The binder covered a surface of the MSS4 homolog from Pyroglyphidae, a guanine nucleotide exchange factor, that was built mostly from loops. Cysteine-containing turns and a pair of acidic residues lay beside a less polar patch of prolines, tyrosines and threonines.

Target sequence: MNEMNESKSDDVELLSNGNNRLDCRCKVTGCNSLIFRTDTAPLHRQEQKLPLGDHVDTISTFWRLDDVFKFENVTFTKETETENGKIKYLACCDCEYGPIGYQDVKNQICYVAIDRVKYSQPKNNDDHDS

Starting binder, a 121-residue nanobody: QVQLQESGGGLVQPGGSLRLSCAASGRTISDYSVSWFRQAPGKEREFVAVARRGGRPAFYADSVQGRFTVSRDDAKNTVYLQMNSLKPEDTAVYYCAISDFPIAPGGFKYWGQGTQVTVSA

Computed backbone of the complex, before any changes:
């Protein structure tokens, strides 16, 4: 009997048609800045060490954004060298909480950790011309 | 190696004003954004405002937008929070904080000890 972590099945609940079902926001209480809108990014599974404070977490599930212009509010650090190559860390552009993810500098692909953002219903689909 | 000291808290009536100061020592703050947070009893600490580095515009939580103004005086190594039109729900301990971002990854790492603001009739 496998002790399957139900948080992995929760990842599927975050999807609609292969992309994030919900708006992704800064998780800092009181900030709530929109990081990227619904229907923007698929999930990507890989292990990446991602620091927070004095700790380093190993994160295995990310939103994958292959175009930086898909972000609403994000900022980048200087390049840093990691075991997986050169990266830039991502943070909330408004309150500067981070890292919420990283950019693979070689391939210019951004990854946002699913557990370092929070989620809200899209308020108004009229902005999507649908 | 940065030490933060808040001051200027006190008791004030609804509709009143207070000005908080966050004095930094041990490090020059000109290269850092300095944020204000607050925590009411029994509640989660929440973001209030940030005085952003590099001349970037300040950013405010929705609950204080239009009532609070953050500013910085890098020559005095100090950040200020002007609080106007105060409401009972603004009652909290107010903290300033600095992140090592963007140089070092890691959230809000350095905090002051806090200053109490009480808004009561």
């Amino acid at each position: 009997m496998n002790e399957m972590n139900e948080s992995k099945s929760d990842d599927v609940e975050l999807l609609s048609n292969g992309n994030n079902r919900l708006d992704c926001r800064c998780k800092v209480t009181g900030c709530n800045s929109l990081i990227f809108r619904t229907d923007t990014a698929p999930l990507h599974r890989q292990e990446q060490k991602l620091p927070l404070g004095d700790h380093v977490d190993t994160i295995s599930t990310f939103w994958r954004l292959d175009d930086v212009f898909k972000f609403e509010n994000v900022t980048f650090t200087k390049e840093t060298e990691t075991e997986n190559g050169k990266i830039k860390y991502l943070a909330c552009c408004d309150c500067e909480y981070g890292p919420i993810g990283y950019q693979d500098v070689k391939n210019q692909i951004c990854y946002v950790a699913i557990d370092r953002v929070k989620y809200s219903q899209p308020k108004n689909n009229d902005d999507h011309d649908s | 190696q940065v030490q933060l000291q808040e001051s200027g808290g006190g008791l004030v009536q609804p509709g009143g004003s207070l000005r908080l100061s966050c004095a930094a020592s041990g490090r020059t703050i000109s290269d850092y954004s300095v944020s204000w947070f607050r925590q009411a009893p029994g509640k989660e600490r929440e973001f209030v405002a940030v005085a952003r580095r590099g001349g970037r515009p300040a950013f405010y939580a929705d609950s204080v937008q239009g009532r609070f103004t953050v500013s910085r005086d890098d020559a005095k190594n100090t950040v200020y929070l002007q609080m106007n039109s105060l409401k009972p729900e603004d009652t909290a301990v107010y903290y300033c904080a600095i992140s090592d971002f963007p140089i070092a990854p890691g959230g809000f790492k350095y905090w002051g000890q806090g200053t109490q603001v009480t808004v009561s009739a």

Numbering is sequential along each chain and follows no antibody scheme. All structures and binding effects described here were computed rather than measured.

The nanobody's framework met target V28 to C31, its CDR1 and CDR2 loops faced target D94 and E96, and CDR3 spread over the less polar patch. Each trial modified the best design so far, called the parent.

## Trial 1: F108D

In CDR3, F108 rested against target Y97. The verdict on F108D was much poorer predicted binding. No reliable arrangement of the complex emerged, probably because a small, charged aspartate could not replace the packing between two aromatic rings.

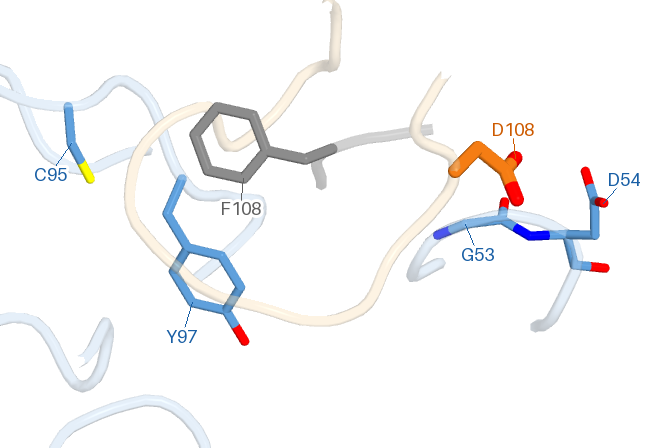
F108D overlaid on the parent's pose near target C95 and Y97, with the old side chain gray, the new one orange and target residues blue. Here and below, any dashes link polar atoms that lie close in one sampled model; a bond that most other predictions lack is treated as absent in the text.

## Trial 2: R53N and G106Y

R53 in CDR2 formed a salt bridge with target E96, and G106 in CDR3 shared a backbone hydrogen bond with target G53. The variant was predicted to bind about as strongly as the parent, which was retained. N53 lost the bridge, while Y106 kept the backbone bond and packed against target P51. Binder R52 gained a hydrogen bond to the backbone of target D94. Gains and losses may have cancelled.

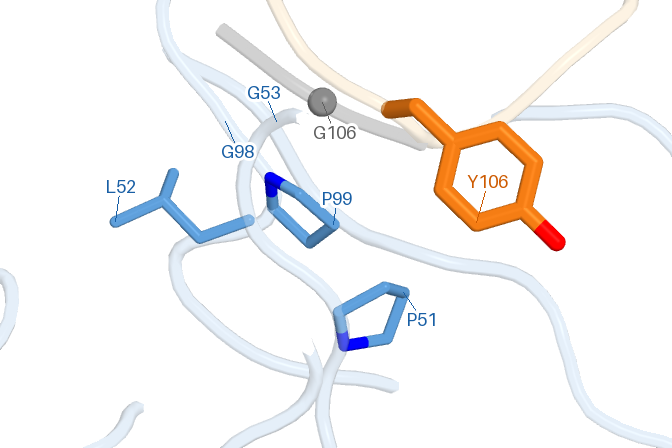
G106Y beside target P51, G53 and P99.

## Trial 3: S35Y and R52T

S35 in CDR1 grazed target C95, and R52 in CDR2 paired with the charge of target D94. With S35Y and R52T, the modelled binder held the target far less tightly. Its placement became uncertain; crowding by tyrosine or loss of the salt bridge could have been responsible.

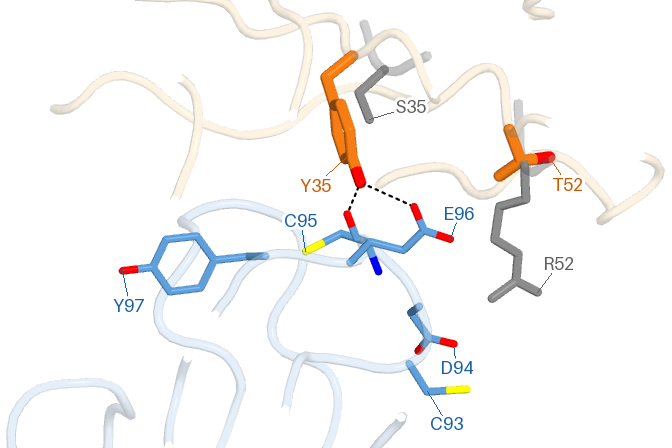
S35Y and R52T beside target C93 to Y97.

## Trial 4: S35F

This substitution changed only S35, at the edge of target C95. It yielded a binder with a far weaker predicted grip and no dependable docking geometry. The position probably lacked room for an aromatic ring, which would also fit the tyrosine result.

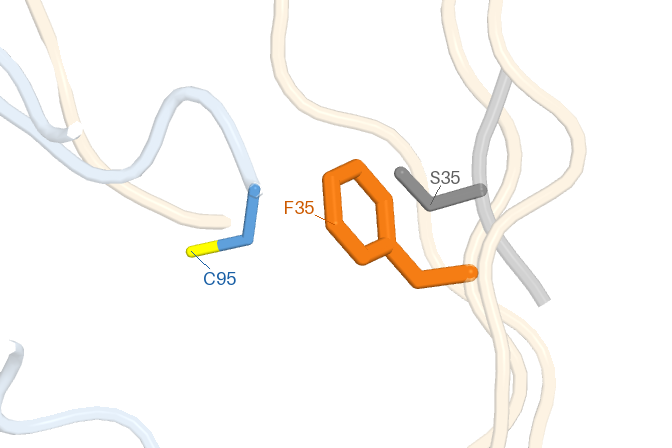
S35F next to target C95.

## Trial 5: R52Y, F101L and G107L

R52 bridged to target D94. In CDR3, F101 lay on target T75, T77 and A91, and G107 bonded to the backbone of target G98. When all three were replaced, the computed complex was far weaker and its contacts unresolved. Leucine may have covered the F101 site poorly, but no substitution was isolated.

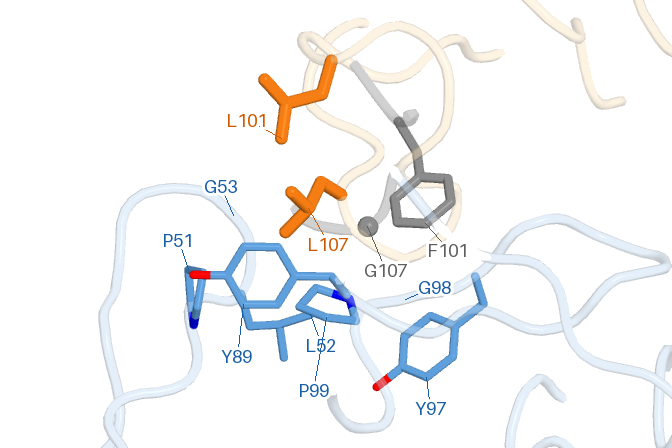
F101L and G107L overlaid on the parent's pose near target Y89, G98 and P99.

## Trial 6: S35M, G107H and K109R

S35 brushed target C95, G107 bonded to target G98, and K109 in CDR3 had no consistent partner. With these substitutions, expected affinity fell. The binder could not be placed reliably, perhaps because methionine or histidine crowded a site that had held a small residue.

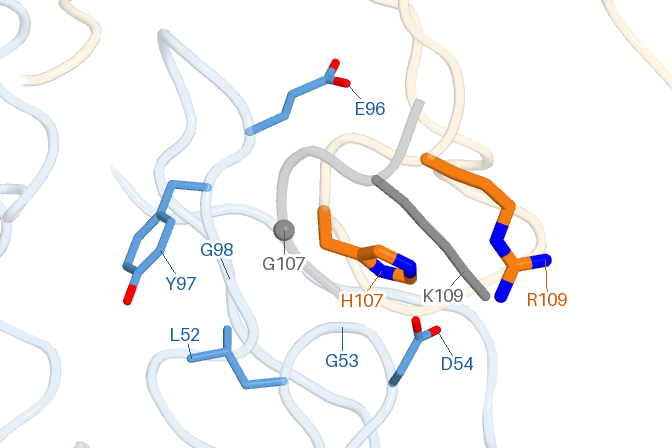
G107H and K109R near target G53, D54, Y97 and G98.

## Trial 7: S33K, F59N and I103V

Binder S33 in CDR1 hydrogen-bonded to target E96, F59 in CDR2 covered target C31 and D94, and I103 in CDR3 made no lasting contact. The result was much poorer predicted binding, without a settled complex. Loss of the short hydrogen-bond donor or the aromatic cover seemed likelier causes than trimming I103.

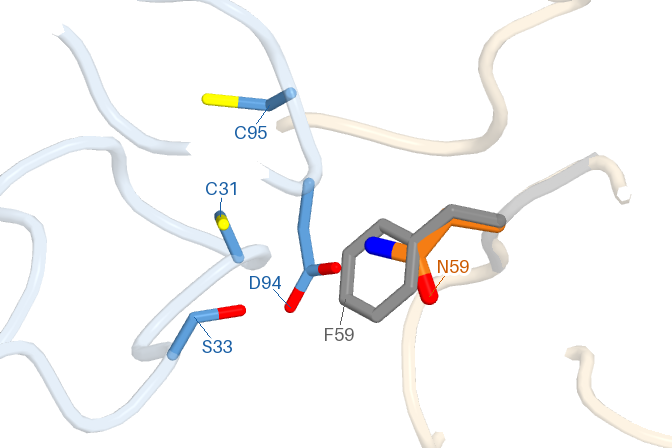
F59N overlaid on the parent's pose near target C31 and D94.

## Trial 8: P105E and G106V

P105 in CDR3 nestled against target Y89 and P99, next to the bond from G106 to target G53. In the model, this variant bound less strongly than the parent. Its contacts were uncertain, but glutamate may have been costly to bury, and branched valine may have strained the turn.

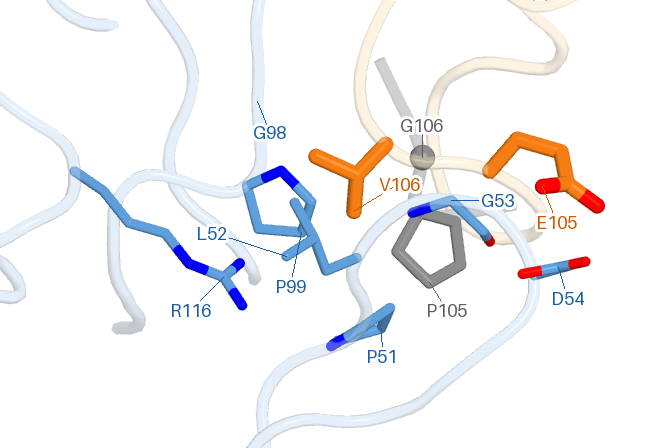
P105E and G106V near target P51, G53 and P99.

## Trial 9: P102I

P102 in CDR3 skimmed target T77 and K78. With P102I, the binder was predicted to hold just as tightly, and the parent stayed. I102 found no stable partner. Binder F101 gained packing against target Y89, L90 and G98, while F59 lost target C31, suggesting an even exchange.

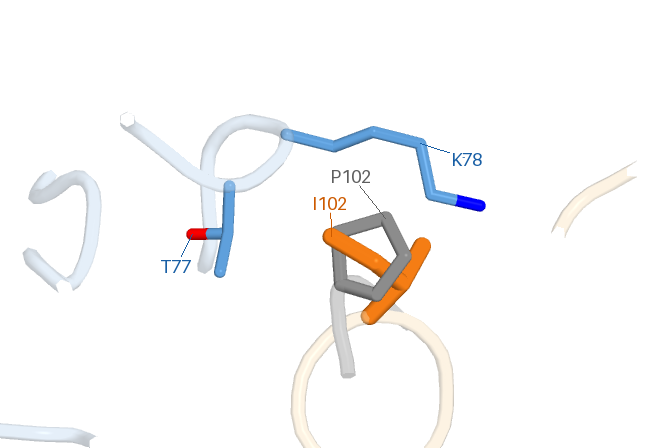
P102I beside target T77 and K78.

## Trial 10: R52P

Proline replaced R52, the salt-bridge partner of target D94. This yielded a less firm predicted grip and no well-defined complex. Proline offers neither charge nor a hydrogen-bond donor, so it probably suited the acidic loop poorly.

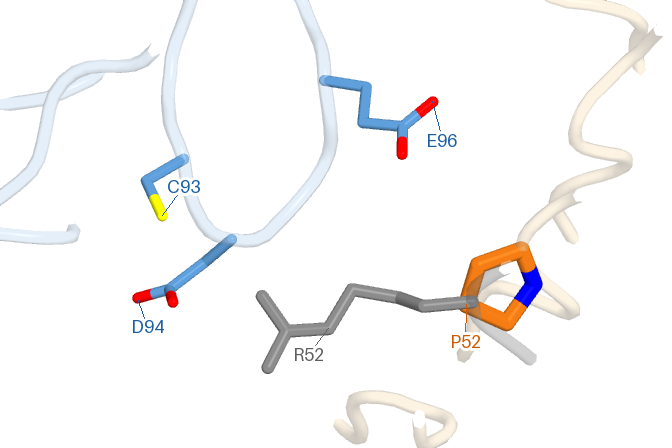
R52P near target C93, D94 and E96.

## Trial 11: R56K and F101G

R56 in CDR2 lightly touched target C93, while F101 covered target T75, T77 and A91. When both substitutions were introduced, the modelled complex was weaker and its geometry uncertain. Deleting the ring plausibly mattered more than exchanging two basic residues, although neither was tested alone.

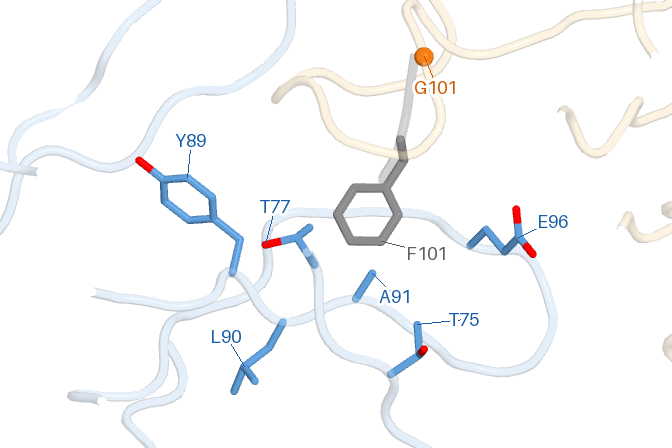
F101G overlaid on the parent's pose near target T75, T77 and A91.

## Trial 12: F59G, P102L and P105R

F59 lay against target C31 and D94, P102 grazed target T77 and K78, and P105 met target Y89 and P99. With all three replaced, expected affinity fell sharply. No reliable placement remained, perhaps because two packing sites were disturbed at once.

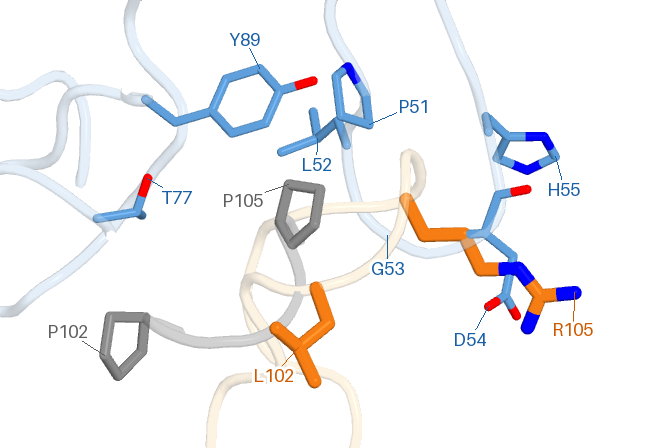
P102L and P105R overlaid on the parent's pose near target P51, T77 and Y89.

## Trial 13: S33H and R52F

Binder S33 and R52 supplied polar partners to target E96 and D94, respectively. The verdict was much poorer predicted binding, with contacts unresolved. Histidine may have been too bulky, and phenylalanine's side chain could offer the acidic loop no hydrogen bond.

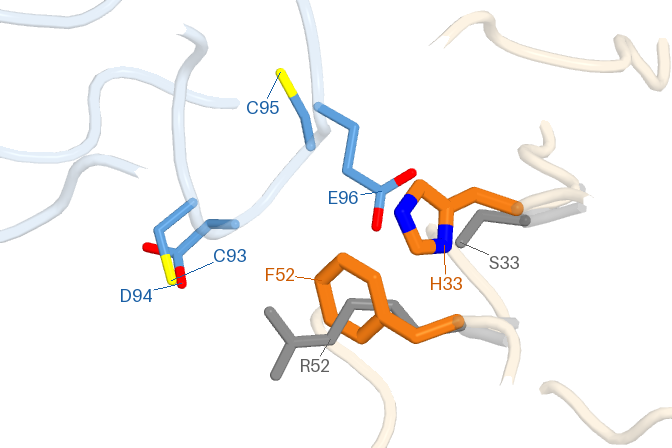
S33H and R52F overlaid on the parent's pose near target C93 to E96.

## Trial 14: R52I

Isoleucine replaced the arginine paired with target D94. The variant was computed to bind far less strongly than the parent and could not be positioned reliably. A branched hydrocarbon presumably left the loop's polar groups unsatisfied.

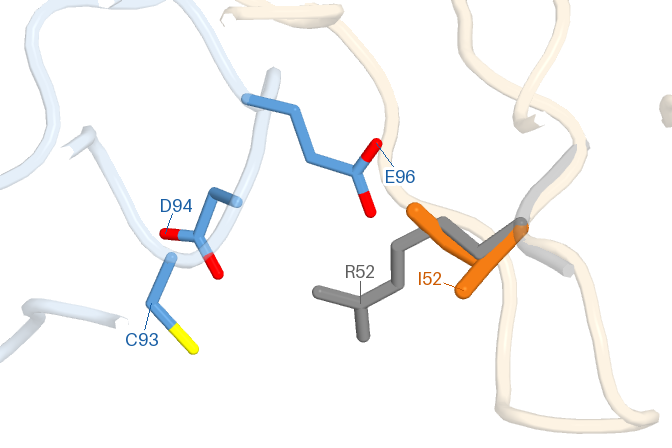
R52I overlaid on the parent's pose near target C93, D94 and E96.

## Trial 15: I103F and P105I

I103 had no regular partner, whereas P105 sat against target Y89 and P99. With I103F and P105I, the binder was predicted to hold more tightly, and it became the parent. I105 kept both contacts and reached target P51, while F103 made no lasting contact. Broader nonpolar packing was a plausible reason, although an indirect contribution from F103 remained possible.

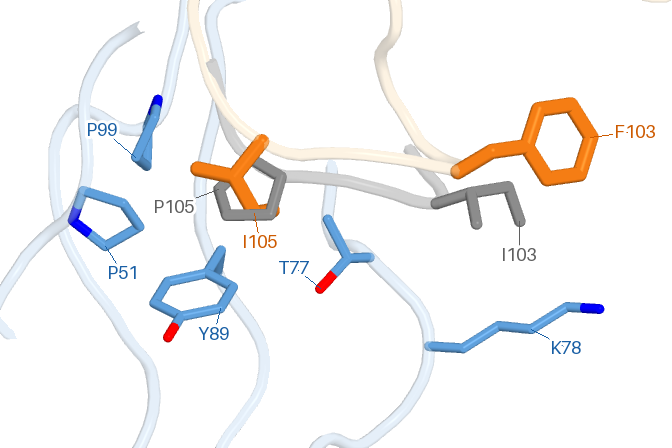
I103F and P105I near target P51, K78, Y89 and P99.

## Trial 16: R52Y

In the new parent, R52 bridged to target D94 and bonded to the backbone of target C93. R52Y yielded a firmer predicted grip and was carried forward. Y52 packed against target D94 and hydrogen-bonded to its backbone, while binder R56 took over the salt bridge. I105 lost its packing with target P51.

Tyrosine probably succeeded by combining a ring with a hydrogen-bond donor, both absent from proline and isoleucine. Its poor showing in trial 5 may have reflected the accompanying substitutions or the earlier parent.

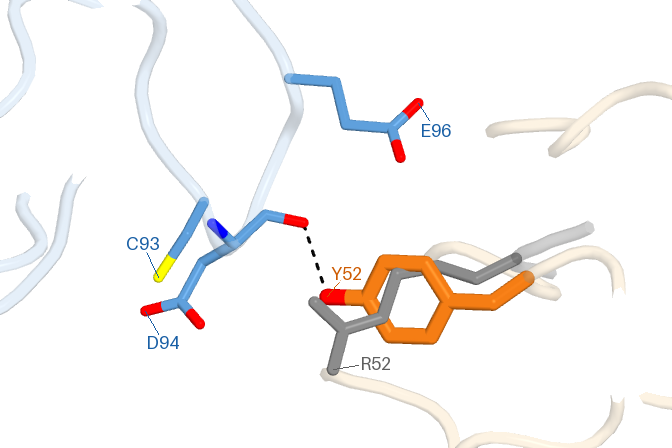
R52Y beside target C93, D94 and E96.

## Trial 17: A104G, I105P and G107L

Within CDR3, A104 lacked a steady partner, I105 now only brushed target L52 and G53, and G107 bonded to target G98. When these substitutions were introduced, the computed complex was tighter, and the variant became the parent.

The restored P105 packed against target P51, Y89 and P99, whereas G104 and L107 made only light contacts. The backbone bond to target G98 passed to G106, and P102 gained one to target K78. Glycine's flexibility and proline's rigidity may together have reseated the loop, but no single substitution could be credited.

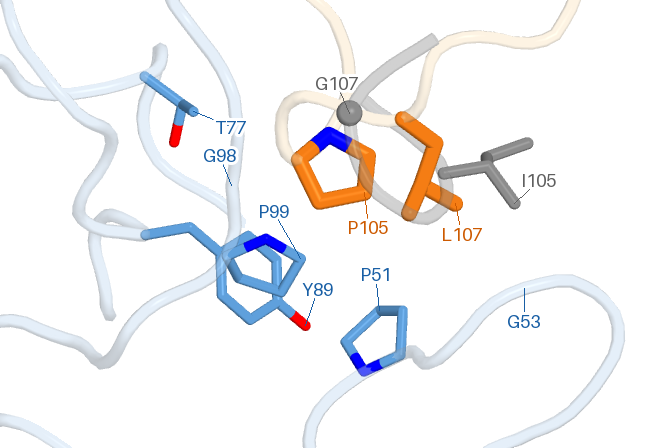
I105P and G107L near target P51, Y89, G98 and P99, with the previous binder overlaid on the new pose.

## Trial 18: S33R, F59H and P102I

Binder S33 bonded to target E96, F59 covered target C31 and D94, and P102 shared a backbone bond with target K78. With these substitutions, expected affinity dropped steeply, and the parent was kept. No trustworthy contacts emerged. Arginine's bulk or histidine's polarity may have interfered, and P102I, neutral earlier, might have mattered in the reseated loop.

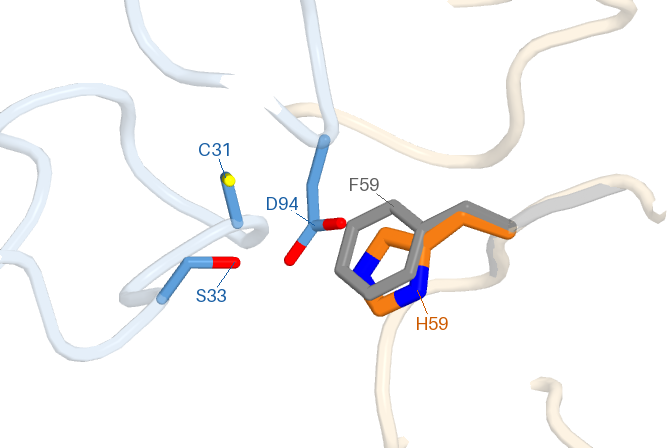
F59H overlaid on the parent's pose near target C31 and D94.

## The final design

The best design came from trial 17 and was predicted to bind far better than the start. It carried R52Y, I103F, A104G and G107L, with position 105 returned to proline.

Final sequence: QVQLQESGGGLVQPGGSLRLSCAASGRTISDYSVSWFRQAPGKEREFVAVAYRGGRPAFYADSVQGRFTVSRDDAKNTVYLQMNSLKPEDTAVYYCAISDFPFGPGLFKYWGQGTQVTVSA

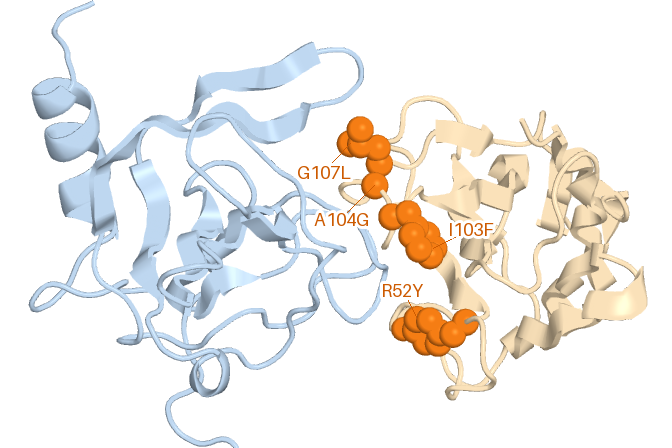
The final complex, with the target pale blue, the binder pale orange and side chains that differ from the start as orange spheres.

At the target's acidic loop, the predictions favored a small hydrogen-bond donor at binder position 33 and tyrosine at 52, with R56 supplying the charge for target D94. They favored aromatic packing around it: F47 and F59 against target C31, F101 across target T75 to T77 and A91, and F108 against target Y97. Framework E44, E46 and F47 held target T29, although none was varied.

In CDR3, the preferred arrangement placed nonpolar P105 against target P51, Y89 and P99, and F103 against target K78, with backbone bonds from P102 and G106 to target K78 and G98. The predictions disfavored an aromatic ring at binder position 35, proline or isoleucine at 52, and aspartate at 108. Less certainly, because these came in combinations, they argued against large residues at 33, charge at 105 and loss of phenylalanine at 59 or 101.